Side-chain swaps in a minibinder against a DUF1801 domain-containing protein

A tryptophan sits on a helical stretch of our target, a DUF1801 domain-containing protein from Bacteroidota, with strands and loops making up the rest of the site. Nothing here comes from an assay: the structures and the effects on binding are all computed.

The target sequence is: MTTVEFLKSYDPKVQEICLHLREIARELLNDSEEILFAGWKNFSYGTADSRADKDLIIYIAPFEESINLGFYRGANLPDKKKLLKGTGKLLRHLKIKSMADYDISDIEQLIFEAKTKRQGTK

Our starting binder, 66 residues in three helices, is: SQEDLFQEVLEYGWELSALLGSIKDPALKESVKEIVAIVQGMSVKTATQAVLNRLKELEDKVFAEQ

Backbone model:
Amino acid sequence: MTTVEFLKSYDPKVQEICLHLREIARELLNDSEEILFAGWKNFSYGTADSRADKDLIIYIAPFEESINLGFYRGANLPDKKKLLKGTGKLLRHLKIKSMADYDISDIEQLIFEAKTKRQGTK
Amino acid sequence: SQEDLFQEVLEYGWELSALLGSIKDPALKESVKEIVAIVQGMSVKTATQAVLNRLKELEDKVFAEQ
């Protein structure tokens, strides 16, 4: 199953936001693989074979009326504007109902920090 | 809301599933495998606070092992 096929079951607005985030991810993480985790209802970017969190950078998880743009080591990212949500030990996310909810440059900066953190701490 | 609960359940479940390979205690690993399988079968309608509380408890145990 392709990422586009996976997204077709979601509301058209959710699909559009996911595809926009996908374009951003493909540009900024152009040296990464796109990996569909259909059983977990997300697609991710990194070099992991399936589950190694050290090689995964971000995930995009659609829901009925929103998307989580997630960060695998989000708890350790600089988040000066305090945009990230989540309470677990590792994962953080931006909850997105519309692309207008965030300044695109803030999204891009978080993705850049996530990519840089993975490369720098290894 | 119930959707918020489900999203949180999925996020914790996903986090724990990514940690399975690093769990050393076989009983803890089996407990995590079991809850991860339960979460994968859930929907917005079936997610519960009890499942979320169990996920948080198991995550604490996994990180205590580290």
């Amino acid at each position: 199953m392709t990422t586009v096929e996976f997204l077709k079951s979601y509301d058209p607005k959710v699909q559009e936001i996911c595809l926009h985030l996908r374009e951003i991810a493909r540009e900024l993480l152009n040296d990464s693989e796109e990996i569909l985790f259909a059983g977990w209802k997300n697609f991710s970017y990194g070099t992991a074979d399936s589950r190694a969190d050290k090689d995964l950078i971000i995930y995009i998880a659609p829901f009925e009326e929103s998307i989580n743009l997630g960060f695998y080591r989000g708890a350790n990212l600089p988040d000066k504007k305090k945009l990230l949500k989540g309470t677990g030990k590792l994962l953080r996310h931006l909850k997105i109902k519309s692309m207008a909810d965030y300044d695109i440059s803030d999204i891009e900066q978080l993705i850049f920090e996530a990519k840089t953190k993975r490369q720098g701490t290894k | 809301s119930q959707e918020d609960l489900f999203q949180e359940v999925l996020e914790y479940g996903w986090e724990l599933s990514a940690l399975l390979g690093s769990i050393k205690d076989p009983a803890l690993k089996e407990s995590v495998k079991e809850i991860v399988a339960i979460v994968q079968g859930m929907s917005v309608k079936t997610a519960t606070q009890a499942v979320l509380n169990r996920l948080k408890e198991l995550e604490d145990k996994v990180f205590a092992e580290q």

The binder's first helix runs across the site, its second lies against target Trp40, and its third meets the loop around target Lys89. Each trial makes a swap in the working design, the best sequence so far.

We begin in the first helix with L10M, where the leucine rests against target Trp40 and Phe63. The variant's affinity is estimated to be higher than that of the starting design, so the swap is carried forward. Methionine keeps Trp40 and lets go of Phe63, while binder Trp14 picks up target Asn42. Perhaps the flexible, unbranched chain helps its neighbours settle.

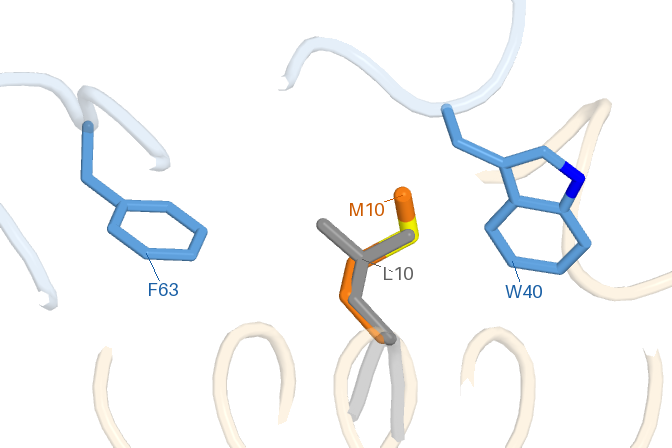
L10M beside target Trp40 and Phe63, with the old side chain gray, the new one orange and target residues blue. Throughout, dashed lines are the polar contacts of just the one model drawn; the text follows the consensus of the predictions, so the two can differ.

Next door, E11A replaces a glutamate that hydrogen-bonds to target Tyr59 and His93 and leans on Leu91. The variant is predicted to lose affinity, and we keep the glutamate. Alanine only grazes Leu91 and can make neither hydrogen bond. A new salt bridge from binder Asp4 to target Lys95 apparently cannot cover that loss.

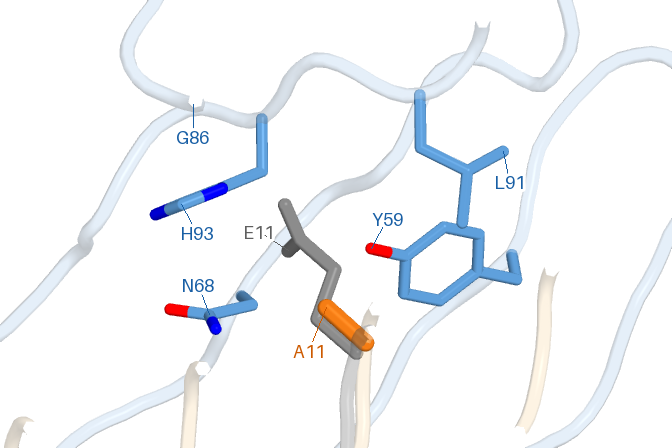
E11A with target Tyr59, Leu91 and His93.

Further along the helix, S17E changes a serine lying against target Trp40. Compared with the working design, modelled binding is weaker, so serine stays. The glutamate adds a hydrogen bond to Trp40, but binder Trp14, Ala18 and Leu19 lose touch with target Asn42, Tyr72 and Leu90, respectively. The longer side chain may nudge this stretch of helix out of place.

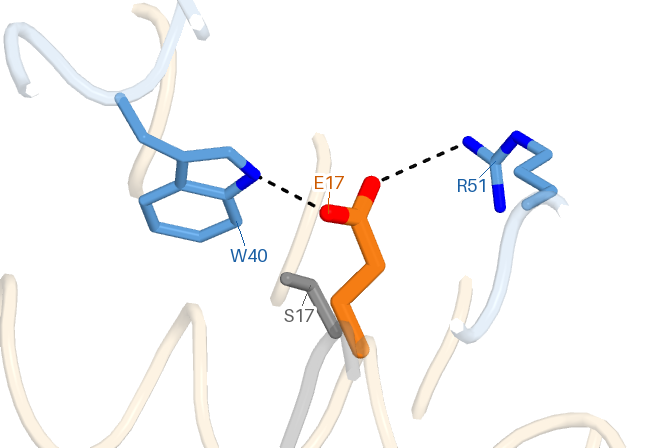
S17E with target Trp40 and Arg51.

Q7W takes a first-helix glutamine that touches target Phe63 and hydrogen-bonds to Ser66 and Lys95. Built from the working design, this variant is predicted to be much the weaker binder, and we set it aside. Tryptophan lies against target Ala61, Phe63 and Asn68, but both hydrogen bonds go, as do bonds from binder Tyr12 and Glu15 to the target's backbone. Extra bulk seems a poor trade for those polar links.

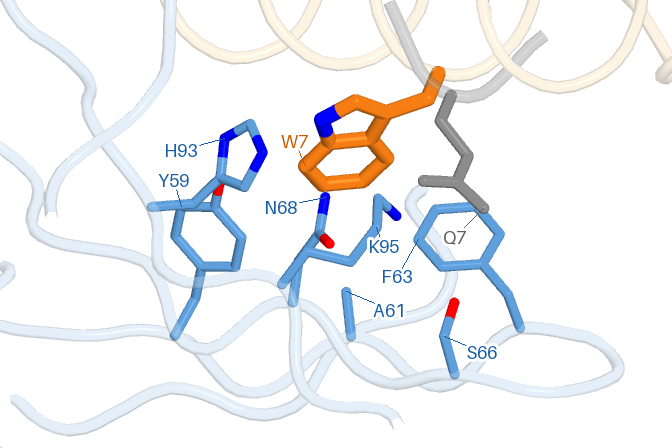
Q7W with target Ala61, Phe63, Ser66, Asn68 and Lys95.

Now E15K, on the same helix. This glutamate hydrogen-bonds to the backbone of target Lys89, Leu90 and Leu91 and nestles against both leucines. The variant's computed affinity comes out far behind that of the working design, which stands. Lysine forms a salt bridge with target Asp53 and abandons the loop. A carboxylate can accept hydrogen bonds from backbone NH groups and lysine cannot, which probably explains the cost.

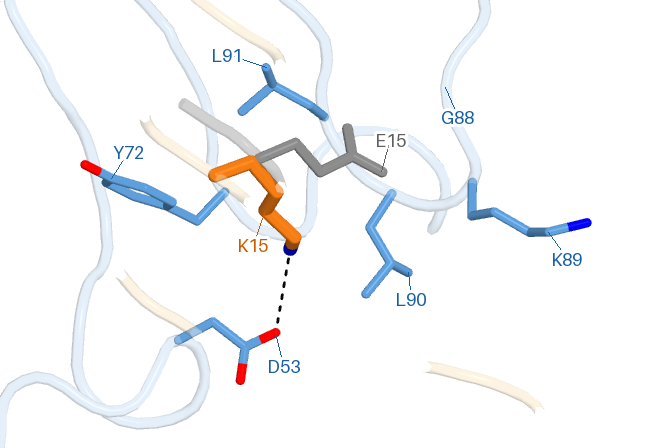
E15K with target Asp53, Lys89, Leu90 and Leu91.

E15L exchanges that same loop-binding glutamate for a hydrophobic residue. This is expected to weaken the complex, so Glu15 remains. Leucine touches target Tyr72 and Leu91 but has no way to replace the backbone bonds. Its nonpolar contacts may be why it suffers less than lysine.

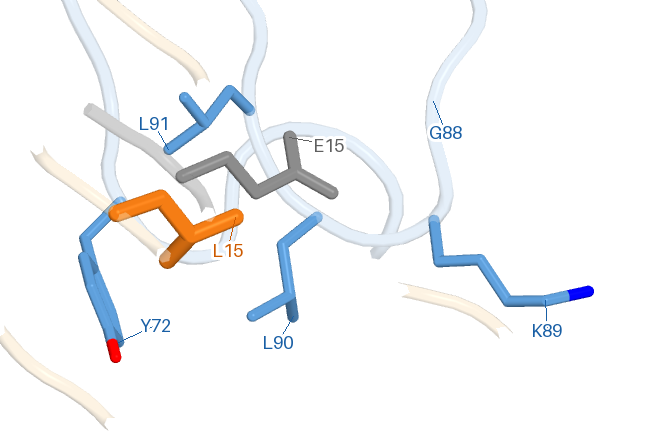
E15L with target Tyr72, Lys89, Leu90 and Leu91.

E11F puts an aromatic ring in place of the glutamate bonded to target Tyr59 and His93. Affinity is estimated to be far lower than that of the working design, and the swap is dropped. The ring meets target Gly88 and Leu91 with neither hydrogen bond, while binder Glu59 loses its contact with Gly88 and its bond to the Lys89 backbone. Crowding at that loop could explain why phenylalanine costs more than alanine.

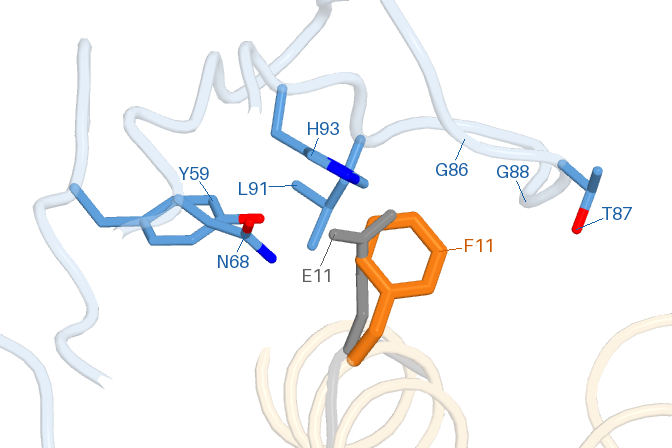
E11F with target Tyr59, Gly88, Leu91 and His93.

W14V shrinks the first helix's tryptophan, which reaches target Phe37, Trp40, Asn42, Tyr59 and Leu91. The variant roughly keeps its predicted affinity, and the working design retains tryptophan. Valine touches target Trp40, Tyr72 and Leu91, which suggests that a small hydrophobic side chain can also serve in this largely nonpolar patch.

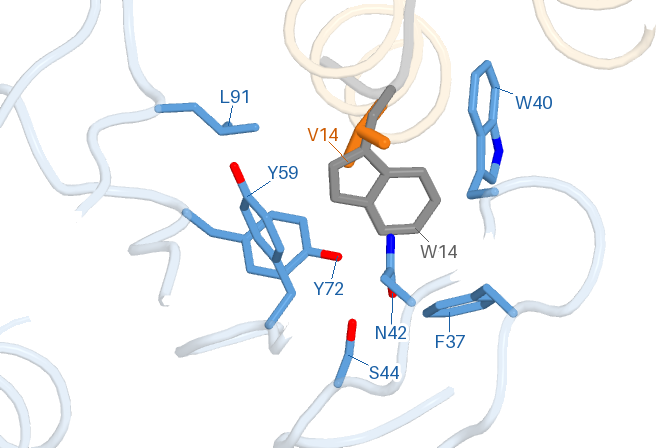
W14V with target Phe37, Trp40, Asn42, Tyr59, Tyr72 and Leu91.

F6Y adds a hydroxyl to a ring early in the first helix that sits against target Phe63. Next to the working design, modelled binding is stronger, and we adopt the swap. Tyrosine keeps the same partner and shows no new hydrogen bond, while binder Gln7 and Glu15 lose their bonds to target Ser66 and Lys89, respectively. The contacts do not explain this gain.

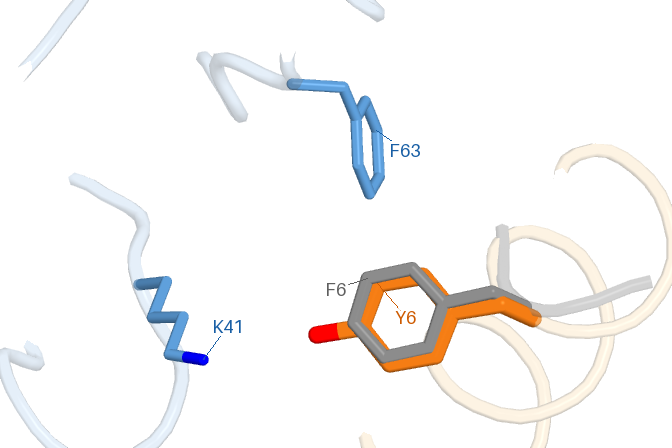
F6Y with target Lys41 and Phe63.

On the second helix, E30K reverses the charge of a residue that has no lasting contact with the target. The resulting binder is predicted to be neither stronger nor weaker, and we leave the glutamate in place. Lysine finds no partner either, presumably because this position is too far from the interface.

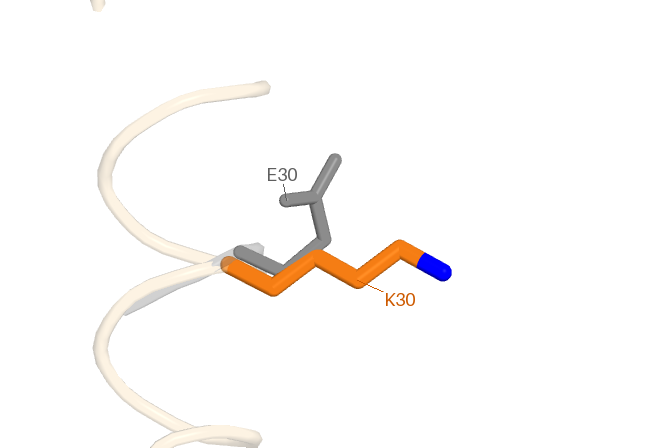
E30K, with no target residue near enough to draw.

G21S gives a side chain to a first-helix glycine that makes no consistent target contact. Set against the working design, computed affinity comes out about even, so glycine stays. Serine just brushes target Ala52, probably too lightly to matter.

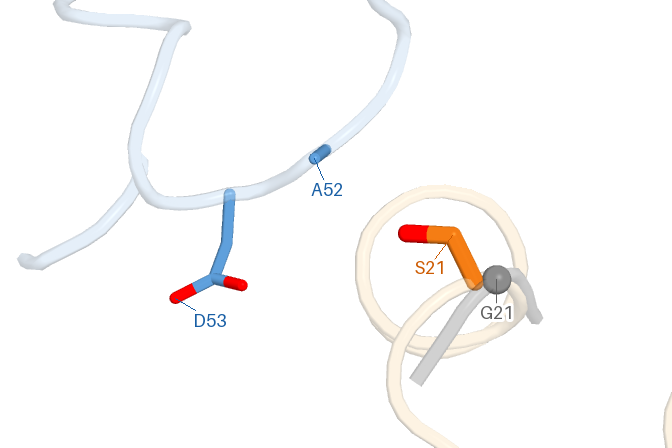
G21S with target Ala52 and Asp53.

W14H brings us back to the binder tryptophan, now resting on target Phe37, Trp40, Asn42 and Tyr59. The swap is expected to weaken the complex greatly, and we pass over it. Histidine touches Phe37, Trp40 and Tyr72 and hydrogen-bonds to Asn42 and Tyr72, yet binder Glu8, Tyr12 and Gln40 all lose hydrogen bonds to the target. Since valine is tolerated, polarity is a likelier cause than reduced size.

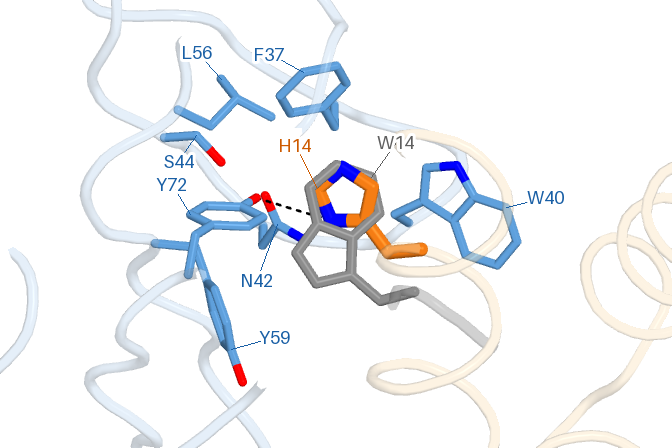
W14H with target Phe37, Trp40, Asn42, Tyr59 and Tyr72.

Q40F changes a second-helix glutamine that lies against target Gly39 and Trp40 and hydrogen-bonds to the Gly39 backbone. Estimated affinity is far lower than that of the working design, so we keep glutamine. Phenylalanine touches the same residues without the bond. That loss may contribute, as may the awkward fit of a rigid ring beside the target's backbone.

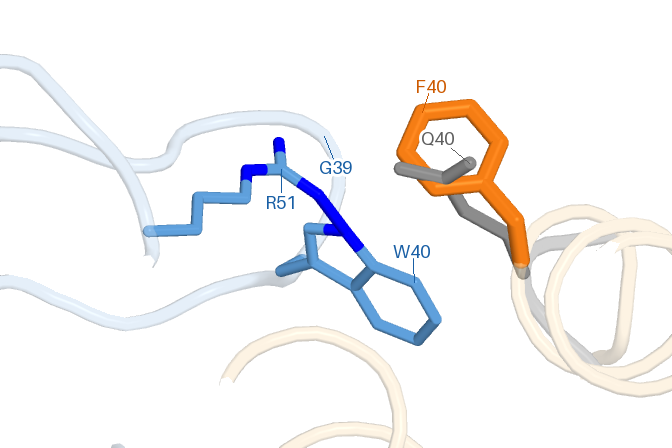
Q40F with target Gly39, Trp40 and Arg51.

W14R places a positive charge where the binder's tryptophan meets target Phe37, Trp40, Asn42 and Tyr59. The variant loses predicted affinity and is not kept. Arginine touches Trp40, Tyr72 and Leu91, as valine does, and binder Gln40 loses its bond to target Gly39. Its hydrocarbon stem may partly satisfy the patch, which would put it ahead of histidine, while its charged tip suits it poorly.

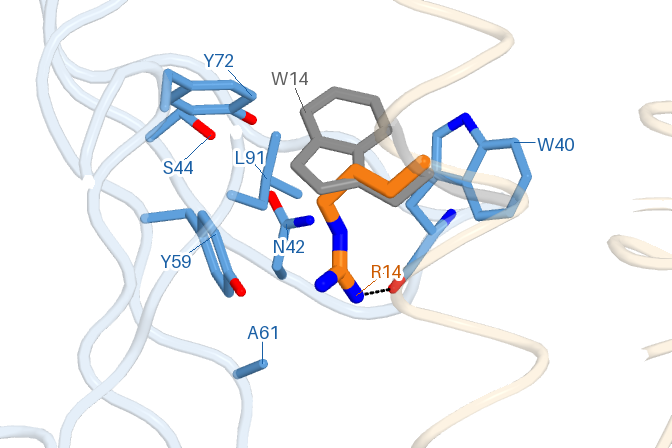
W14R with target Trp40, Asn42, Tyr59, Tyr72 and Leu91.

V36E puts a negative charge on the second helix, where valine leans on target Trp40. Against the working design, modelled binding is stronger, and the swap goes forward. Glutamate still lies on Trp40, and binder Glu11 now presses against target His93, although Gln40 gives up its bond to target Gly39. The longer chain may cover the ring while leaving its charge in water, but the contacts offer no clear explanation.

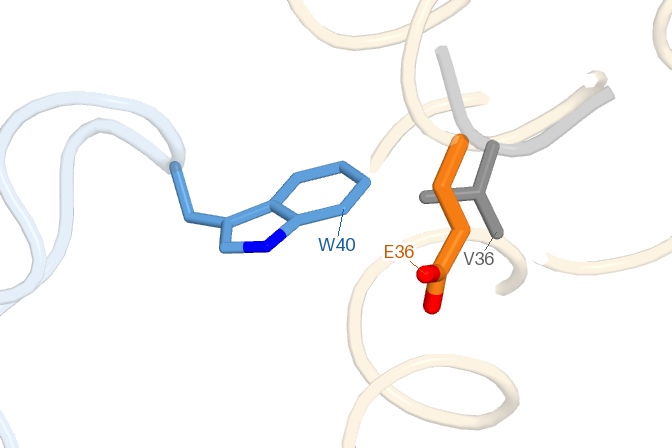
V36E with target Trp40.

E11D shortens the glutamate that hydrogen-bonds to target Tyr59 and His93 and rests on Leu91 and His93. This variant is predicted to be the weaker binder, so the working design is unchanged. Aspartate keeps both bonds but loses the packing, and binder Trp14 shifts partners, giving up target Ala61, Phe63 and a bond to the Trp40 backbone. Reach appears to matter here as well as charge.

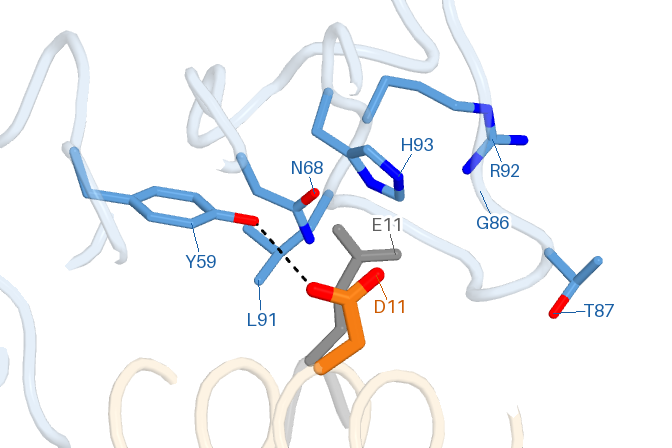
E11D with target Tyr59, Leu91 and His93.

The best design overall is therefore F6Y/L10M/V36E, with a confidently modelled interface and far better predicted binding than the start. Its sequence is: SQEDLYQEVMEYGWELSALLGSIKDPALKESVKEIEAIVQGMSVKTATQAVLNRLKELEDKVFAEQ

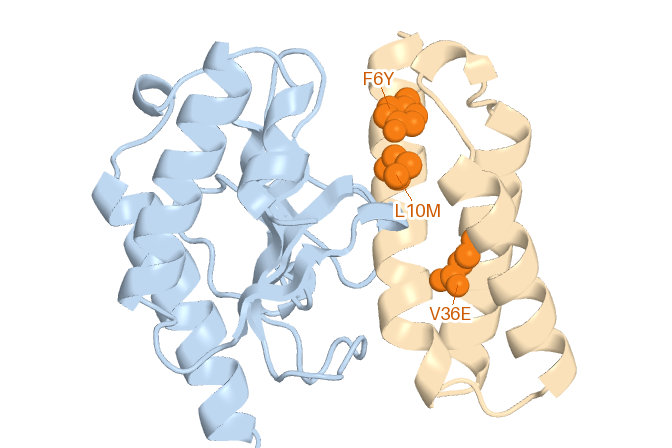
The whole final complex, target pale blue and binder pale orange, with the F6Y/L10M/V36E side chains as orange spheres.

So what does this target want from a binder? The predictions favor a first helix with well-matched polar side chains: Gln7 reaching target Lys95, Glu11 bonding to target Tyr59 and His93, and Glu15 holding the backbone of target Leu90 and Leu91. Every replacement tried at these positions lowers predicted affinity, even aspartate for Glu11.

Around the target's aromatic residues, they favor binder Tyr6 against target Phe63, and binder Met10, Ser17, Glu36 and Gln40 around target Trp40. Binder position 14 does best with a hydrophobic side chain, either tryptophan or valine, while positions 21 and 30 seem indifferent to the swaps tried. The predictions argue against aromatic rings at binder positions 7, 11 and 40, histidine or arginine at 14, glutamate at 17, and side chains at 15 that cannot accept hydrogen bonds from the target's loop.